The target is a pentapeptide repeat-containing protein from a Chloroflexota bacterium.

Target sequence: MLDKEQLRILLMGSDEWNTWRAGEKYLSGIAVTPELEKAHLNNLDLSHADLSGANLLLADLRGADLRGADLSQANLRGADLSKAYLGGAVLHETVFELTTFRETDFSYCKMQSTVLFNCDIRDCRGLLEVDHEGPSYINKETIRKSADFIPLRFLLELGAFDNLPSCKKNI

Starting nanobody sequence: EVQLVESGGGLVQAGGSLRLSCAASGSSVRIYAMGWYRQAPGKQRVVVASITDGGSPLYSNSVKGRFTISRDNAKNTVYLQMNSLKPEDTAVYYCWLLSDSDEMYWGQGTQVTVSS

Computed backbone of the complex, before any changes:
Amino acid sequence: MLDKEQLRILLMGSDEWNTWRAGEKYLSGIAVTPELEKAHLNNLDLSHADLSGANLLLADLRGADLRGADLSQANLRGADLSKAYLGGAVLHETVFELTTFRETDFSYCKMQSTVLFNCDIRDCRGLLEVDHEGPSYINKETIRKSADFIPLRFLLELGAFDNLPSCKKNI
Amino acid sequence: EVQLVESGGGLVQAGGSLRLSCAASGSSVRIYAMGWYRQAPGKQRVVVASITDGGSPLYSNSVKGRFTISRDNAKNTVYLQMNSLKPEDTAVYYCWLLSDSDEMYWGQGTQVTVSS
């Protein structure tokens, strides 16, 4: 679901959004789930935004600046992250399924238990600069969709041993 | 089908004022909110102000106290009064509309240039 008032606050920028998130946590004692399904967030400056736990199902994030954003436990299924910047973003338990990654910049993002299912990541930038803080999950369909162009070191650093090619590629 | 028509942009000296307007036409869509964002060359878009159909405004910190958003419900028009303009306010300003049915609409933009 899209909560239009939450979207209006987020559109005002990360500072206003983060202030609202902190106030909601203080008043309720429980973090409110950001409801941003199908939100139009393209080309927006969302750097350092607290989007932890956010429902971003099918969101348009093309060209968004997400550097330093907290996307822990966010649902990005079907979202479009083409040309987005994820530098320094926290991707702990973040779900990417059927997510579009044309020219997405992953440099220095932080991965732990990150889910990459049924995605094409061949055109991503910065996969070798990812900060792996623990193992993550990639399925065989993502490898197939990426036409075997995923760097072997990235797969090793994910801990994706079940998805490694059978020792036939140069390291 | 919603059309957004902006006007009021131009060139102004630092410390000066401009008033932007944006009219929504060609639609029976229910409006949740209207607002303004700006984009300077080579920069990301930044929302500067929004107002709900009930008249509840929000402002970014960069314009708080200098810009005032208002609306004319009878004309489906939103206004942005921009006072104490600075060179860093130079950008293309775009109107936007968020409908009750979760649709977003964008205007064509109007150039604001603030000279020092």

All structures and binding outcomes here are computational predictions, and none comes from an assay.

For the Y32N/L58D variant (residues numbered sequentially), predicted binding deteriorates. In the starting nanobody, CDR1 Tyr32 lies against target Lys4 and Glu5 and hydrogen-bonds to the latter, while CDR2 Leu58 covers target Arg8, Ile9 and Met12. The variant has no reliable pose. Losing the ring or putting a charge on that largely nonpolar patch could be responsible. The start remains the working design.

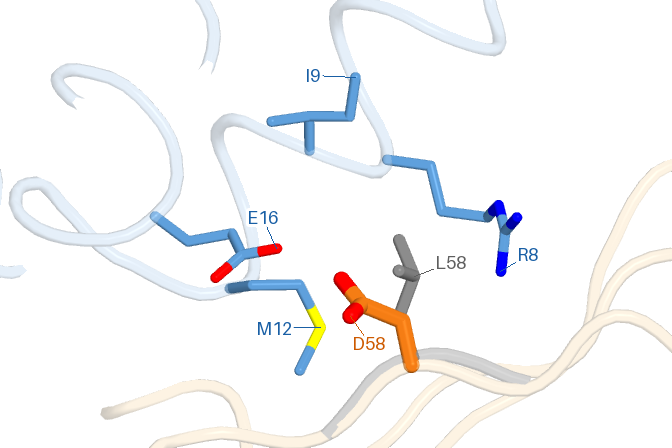
L58D overlaid on the earlier pose, with the old side chain gray, the new one orange and target Arg8, Ile9 and Met12 blue. Only one of the repeated predictions is pictured each time, with dashes for its possible hydrogen bonds; the description keeps to bonds found in a majority of the models.

L58Y/L98R: a worse binder in prediction. No dependable pose emerges, and both swaps are dropped. Tyrosine may be too bulky for the site of binder Leu58, while arginine replaces a CDR3 leucine resting on target Lys4 and Leu7, possibly bringing like charges together.

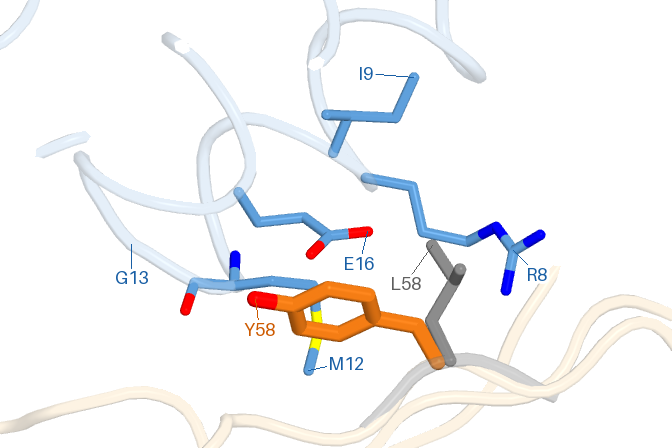
L58Y overlaid on the earlier pose, near target Arg8, Ile9 and Met12.

Let's talk about A33F/S50T/E103D. It greatly helps predicted binding and becomes the working design. In CDR1, Ala33 only grazes target Arg8, whereas Phe33 lies against both Arg8 and Leu11 on the target's helix. In CDR2, Thr50 keeps serine's packing and hydrogen bond with Arg8, and CDR3 position 103 has no lasting contact either way. Added nonpolar burial by the ring is the likeliest explanation, though this trial does not isolate it.

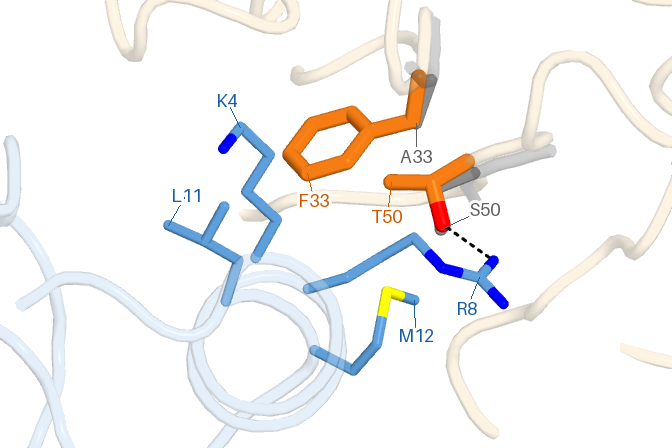
S50T and A33F with target Lys4, Arg8, Leu11 and Met12.

The modelled interface after L98Q/S99R is plausibly more stable, and both CDR3 swaps are kept. Gln98 rests on target Lys4 as leucine does, and position 99 still only brushes it. Elsewhere, framework Arg45 gains a hydrogen bond to target Asn42, but the contacts at the swapped positions do not explain the improvement.

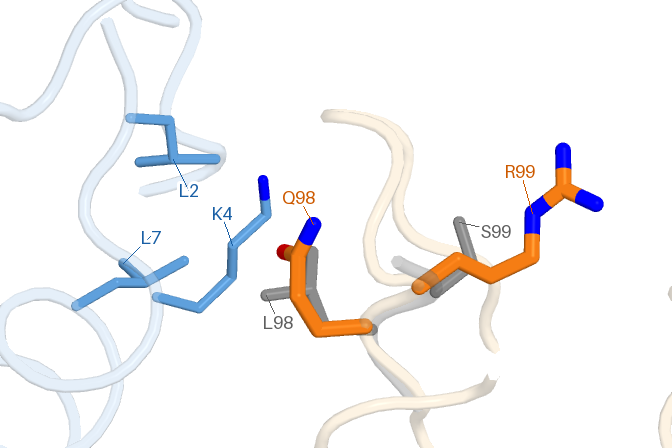
L98Q and S99R beside target Leu2, Lys4 and Leu7.

Comment on Y32Q/F33S/T52K/S56T: seems to hurt predicted binding badly. The variant cannot be placed with confidence and is set aside. It removes both CDR1 rings that meet the target's helix. In CDR2, Thr52 leans on target Arg8 and the Ser56 backbone hydrogen-bonds to it, so a lysine at 52 may add repulsion.

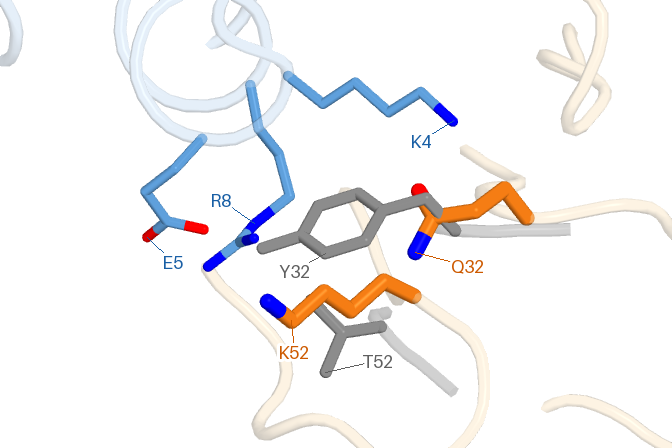
Y32Q and T52K with target Lys4, Glu5 and Arg8.

For the R30S/P57T/W96I/D100V variant, binding is predicted to improve, and all four swaps join the working design. Binder position 30 has no stable contact, and 57 still skims target Arg8. In CDR3, Ile96 gives up most of tryptophan's contact with target Leu11, while Val100 retains the hydrogen bond to target Lys4, which uses the binder's backbone. Binder Ser56 gains a further hydrogen bond to Arg8, which may contribute, but no single swap can be credited.

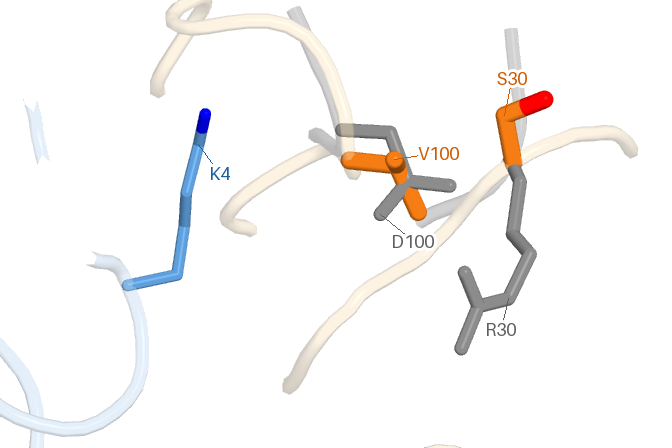
D100V and R30S, shown with target Lys4.

F33I/Y59E: a much worse binder in prediction, with no trustworthy pose. Branched isoleucine may fail to span target Arg8 and Leu11 as the flat ring of binder Phe33 does. CDR2 Tyr59 hardly reaches target Met12, though a charge there could carry its own cost. Neither swap is kept.

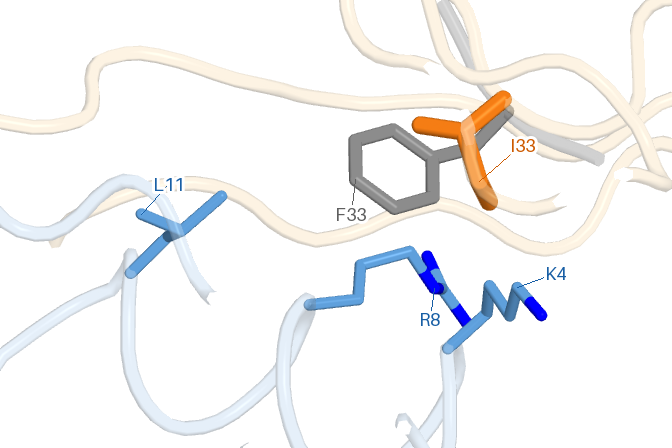
F33I overlaid on the earlier pose, with target Lys4, Arg8 and Leu11.

Let's talk about Y32I/S56D/R99K/S101W. It severely hurts computed binding, leaves the pose uncertain and is discarded. Isoleucine cannot reproduce the hydrogen bond from binder Tyr32 to target Glu5, and S56D alters a partner of target Arg8. The two CDR3 positions have only marginal contact with target Lys4 beforehand, making them less obvious suspects.

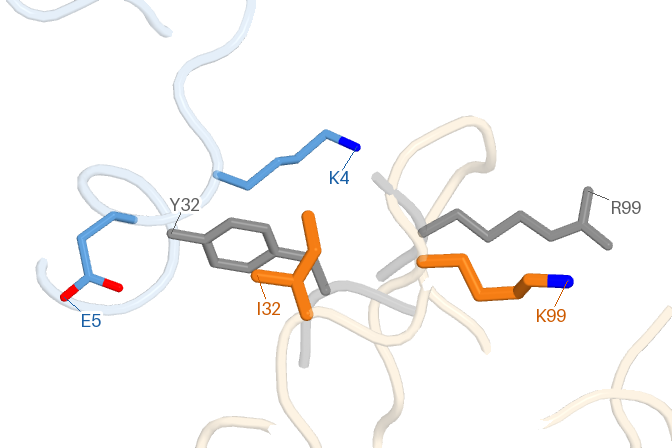
Y32I and R99K near target Lys4 and Glu5.

The modelled interface after S56K/T57Y is plausibly less stable, so the working design stands. Binder Lys56 keeps the backbone bond to target Arg8 and gains a salt bridge with target Glu5. However, it loses serine's additional hydrogen bond and puts a positive charge near Arg8, which may outweigh the new bridge. Binder Tyr57, like threonine, scarcely meets Arg8.

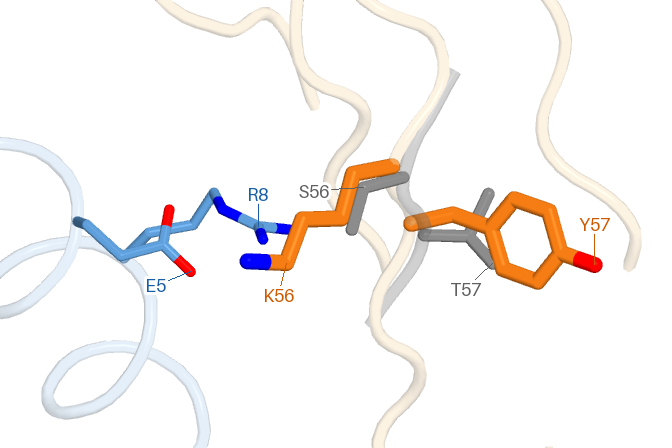
S56K and T57Y with target Glu5 and Arg8.

Comment on S56E/R99D: seems not to matter for predicted binding, and it is not adopted. Binder Glu56 retains only the backbone bond to target Arg8 and sits near the like charge of target Glu5, while binder Asp99 stays peripheral. Binder Tyr32 loses its bond to Glu5, and framework Trp106 comes off target His40. The contacts do not explain why these losses are tolerated.

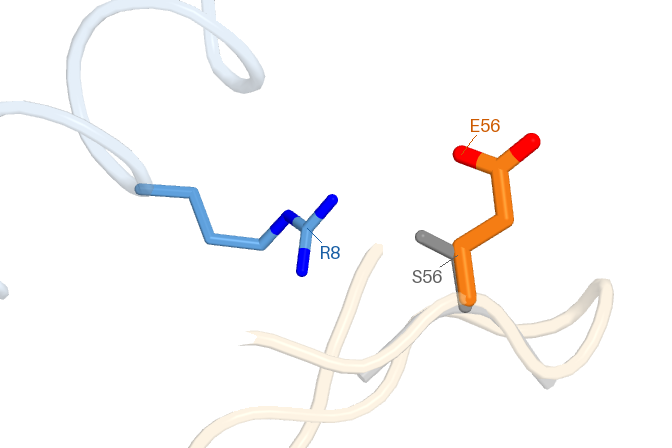
S56E beside target Arg8.

For the Y32L/Y59F variant, predicted binding deteriorates sharply, and the swaps are dropped. Binder Leu32 still rests on target Lys4 but neither touches nor hydrogen-bonds to target Glu5. Binder Phe59 grazes target Met12 just as tyrosine does. The contacts point to position 32, where tyrosine's reach and hydroxyl appear to supply something a purely nonpolar side chain cannot.

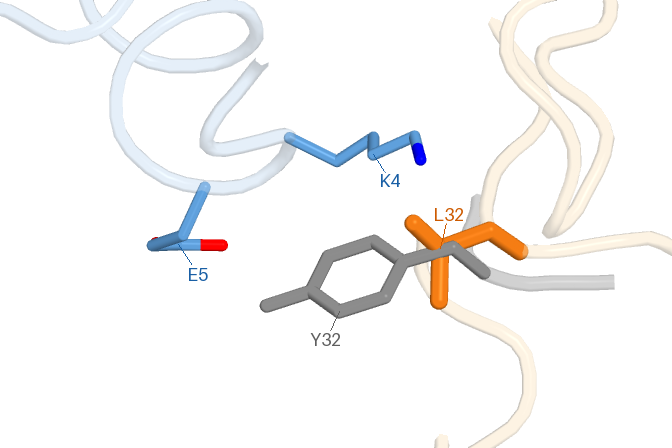
Y32L with target Lys4 and Glu5.

S28T/F33A/T50S/R99S: a far worse binder by computation, and not retained. Binder Ala33 loses target Leu11 and nearly all contact with target Arg8. Binder Ser50 preserves its interactions with Arg8, and positions 28 and 99 remain at or beyond the interface's edge. A new hydrogen bond from binder Gln98 to the backbone of target Lys4 does not rescue the variant, whose likeliest weakness is the missing ring.

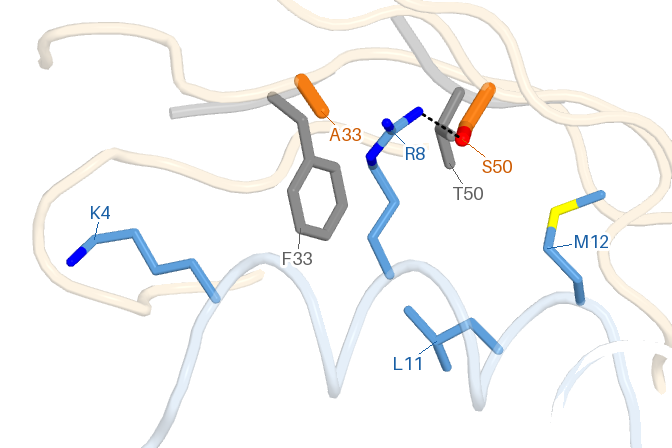
T50S and F33A with target Lys4, Arg8, Leu11 and Met12.

Let's talk about Y32W/L58I/S101R. It is predicted to hurt binding greatly, yields no convincing pose and is set aside. The first two swaps look conservative, but a larger ring at binder position 32 or earlier branching at 58 may fit the target's helix poorly. Binder Arg101 could also repel target Lys4.

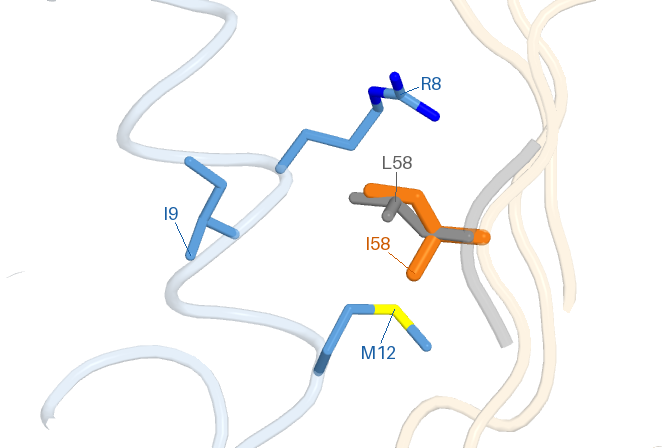
L58I beside target Arg8, Ile9 and Met12.

The modelled interface after F33A/I96W/Q98L/V100D is plausibly far less stable, so these reversions are not kept. Binder Trp96 regains its contact with target Leu11, and positions 98 and 100 hold target Lys4 as before, but Ala33 again gives up the packing on target Arg8 and Leu11. Binder Thr50 stays in this trial, which strengthens the inference that Phe33 matters.

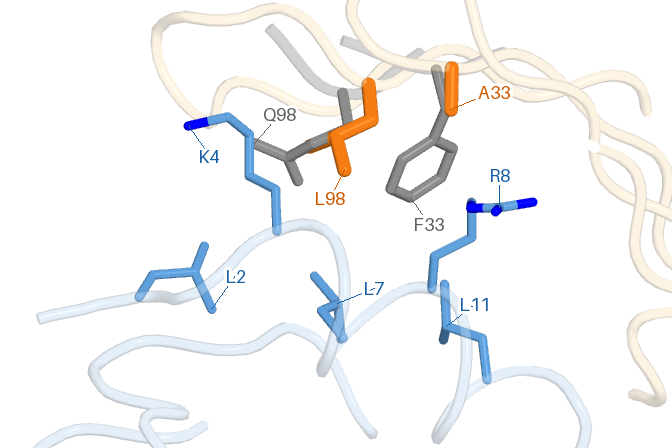
Q98L and F33A with target Lys4, Leu7, Arg8 and Leu11.

Comment on Y32L/Y59W: seems to hurt predicted binding heavily, and the working design stays. With no settled pose, the new contacts are unknown. Binder Leu32 now fares poorly alongside two different rings at 59, consistent with a need for Tyr32, although both variants also lose Tyr59.

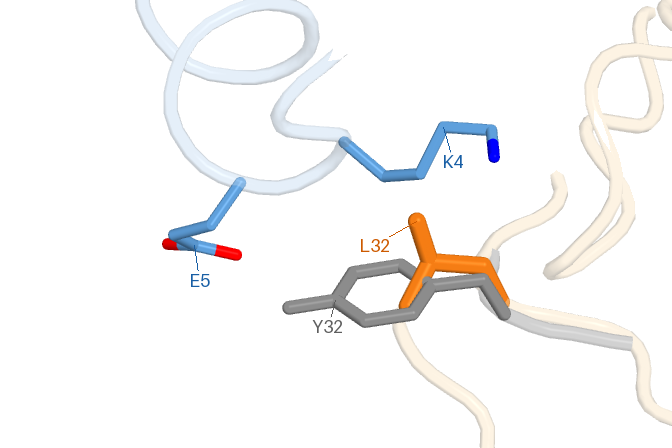
Y32L near target Lys4 and Glu5.

For the L58Y/R99I variant, binding is expected to deteriorate steeply. It lacks a reliable pose and is dropped. Binder position 99 has little target contact, so suspicion falls on tyrosine at 58, which again may be too large for leucine's place on target Arg8, Ile9 and Met12.

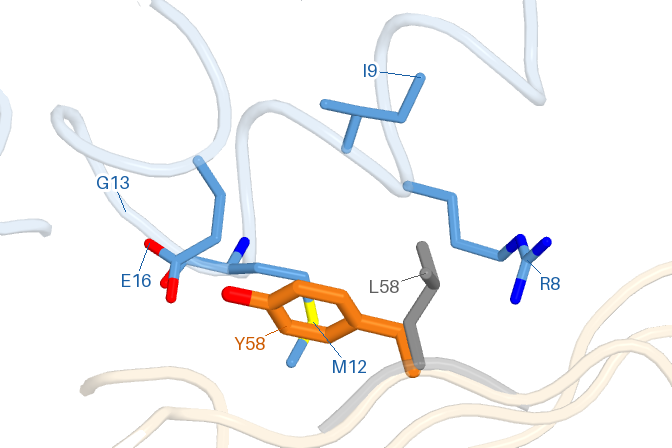
L58Y overlaid on the earlier pose, with target Arg8, Ile9, Met12 and Glu16.

S56Y/D102S: a much worse binder in prediction, and not carried forward. CDR3 Asp102 lies against target Leu2 and forms a salt bridge with target Lys4, whereas serine only skims target Leu2, Lys38 and His40. Binder Tyr56 keeps just the backbone bond to target Arg8. Since the Glu56 variant tolerates that same reduction, losing Asp102 is the likelier cause, though tyrosine's bulk may contribute.

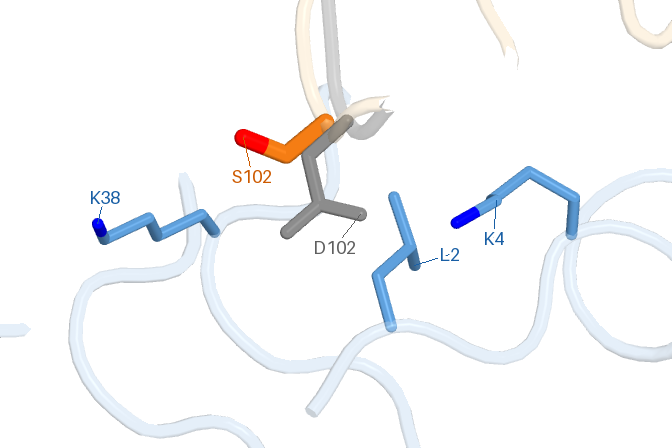
D102S with target Leu2, Lys4 and Lys38.

The best design overall carries R30S/A33F/S50T/P57T/W96I/L98Q/S99R/D100V/E103D. It is predicted to bind far better than the start, with a confidently modelled interface.

Final sequence: EVQLVESGGGLVQAGGSLRLSCAASGSSVSIYFMGWYRQAPGKQRVVVATITDGGSTLYSNSVKGRFTISRDNAKNTVYLQMNSLKPEDTAVYYCILQRVSDDMYWGQGTQVTVSS

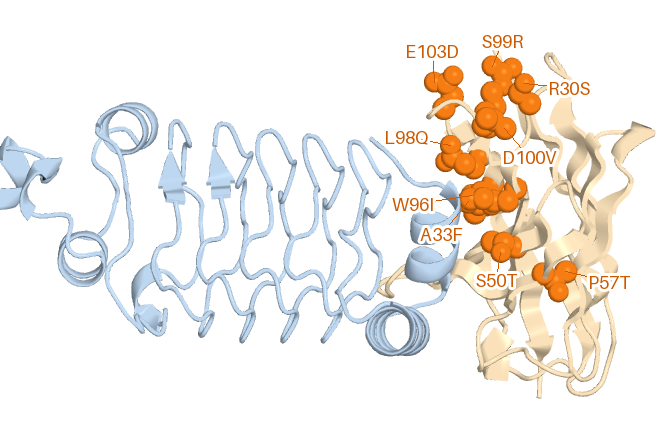
The whole final complex, with the target pale blue, the binder pale orange and side chains that differ from the start as orange spheres.

The predictions favor a binder that closely covers the target's helix from Lys4 to Met12, although every trial combines swaps, so individual preferences are inferred. In CDR1 they favor tyrosine at 32 for target Lys4 and Glu5, and phenylalanine at 33 across target Arg8 and Leu11. In CDR2 they favor leucine at 58 on target Arg8, Ile9 and Met12, with small hydroxyl side chains at 50, 52 and 56 around Arg8. In CDR3 they favor aspartate at 102 for target Lys4, supported by Gln98 and the backbone at 100.

Several contacts go untested: binder Gln44 and Arg45 hydrogen-bond to the target's loops, binder Val47 covers target Leu11 and Met12, and binder Met104 and Trp106 rest on target His40. The predictions argue against shrinking the binder's rings at 32 and 33, reshaping Tyr32 or Leu58 even conservatively, removing the acid at 102, and placing positive charge beside target Arg8.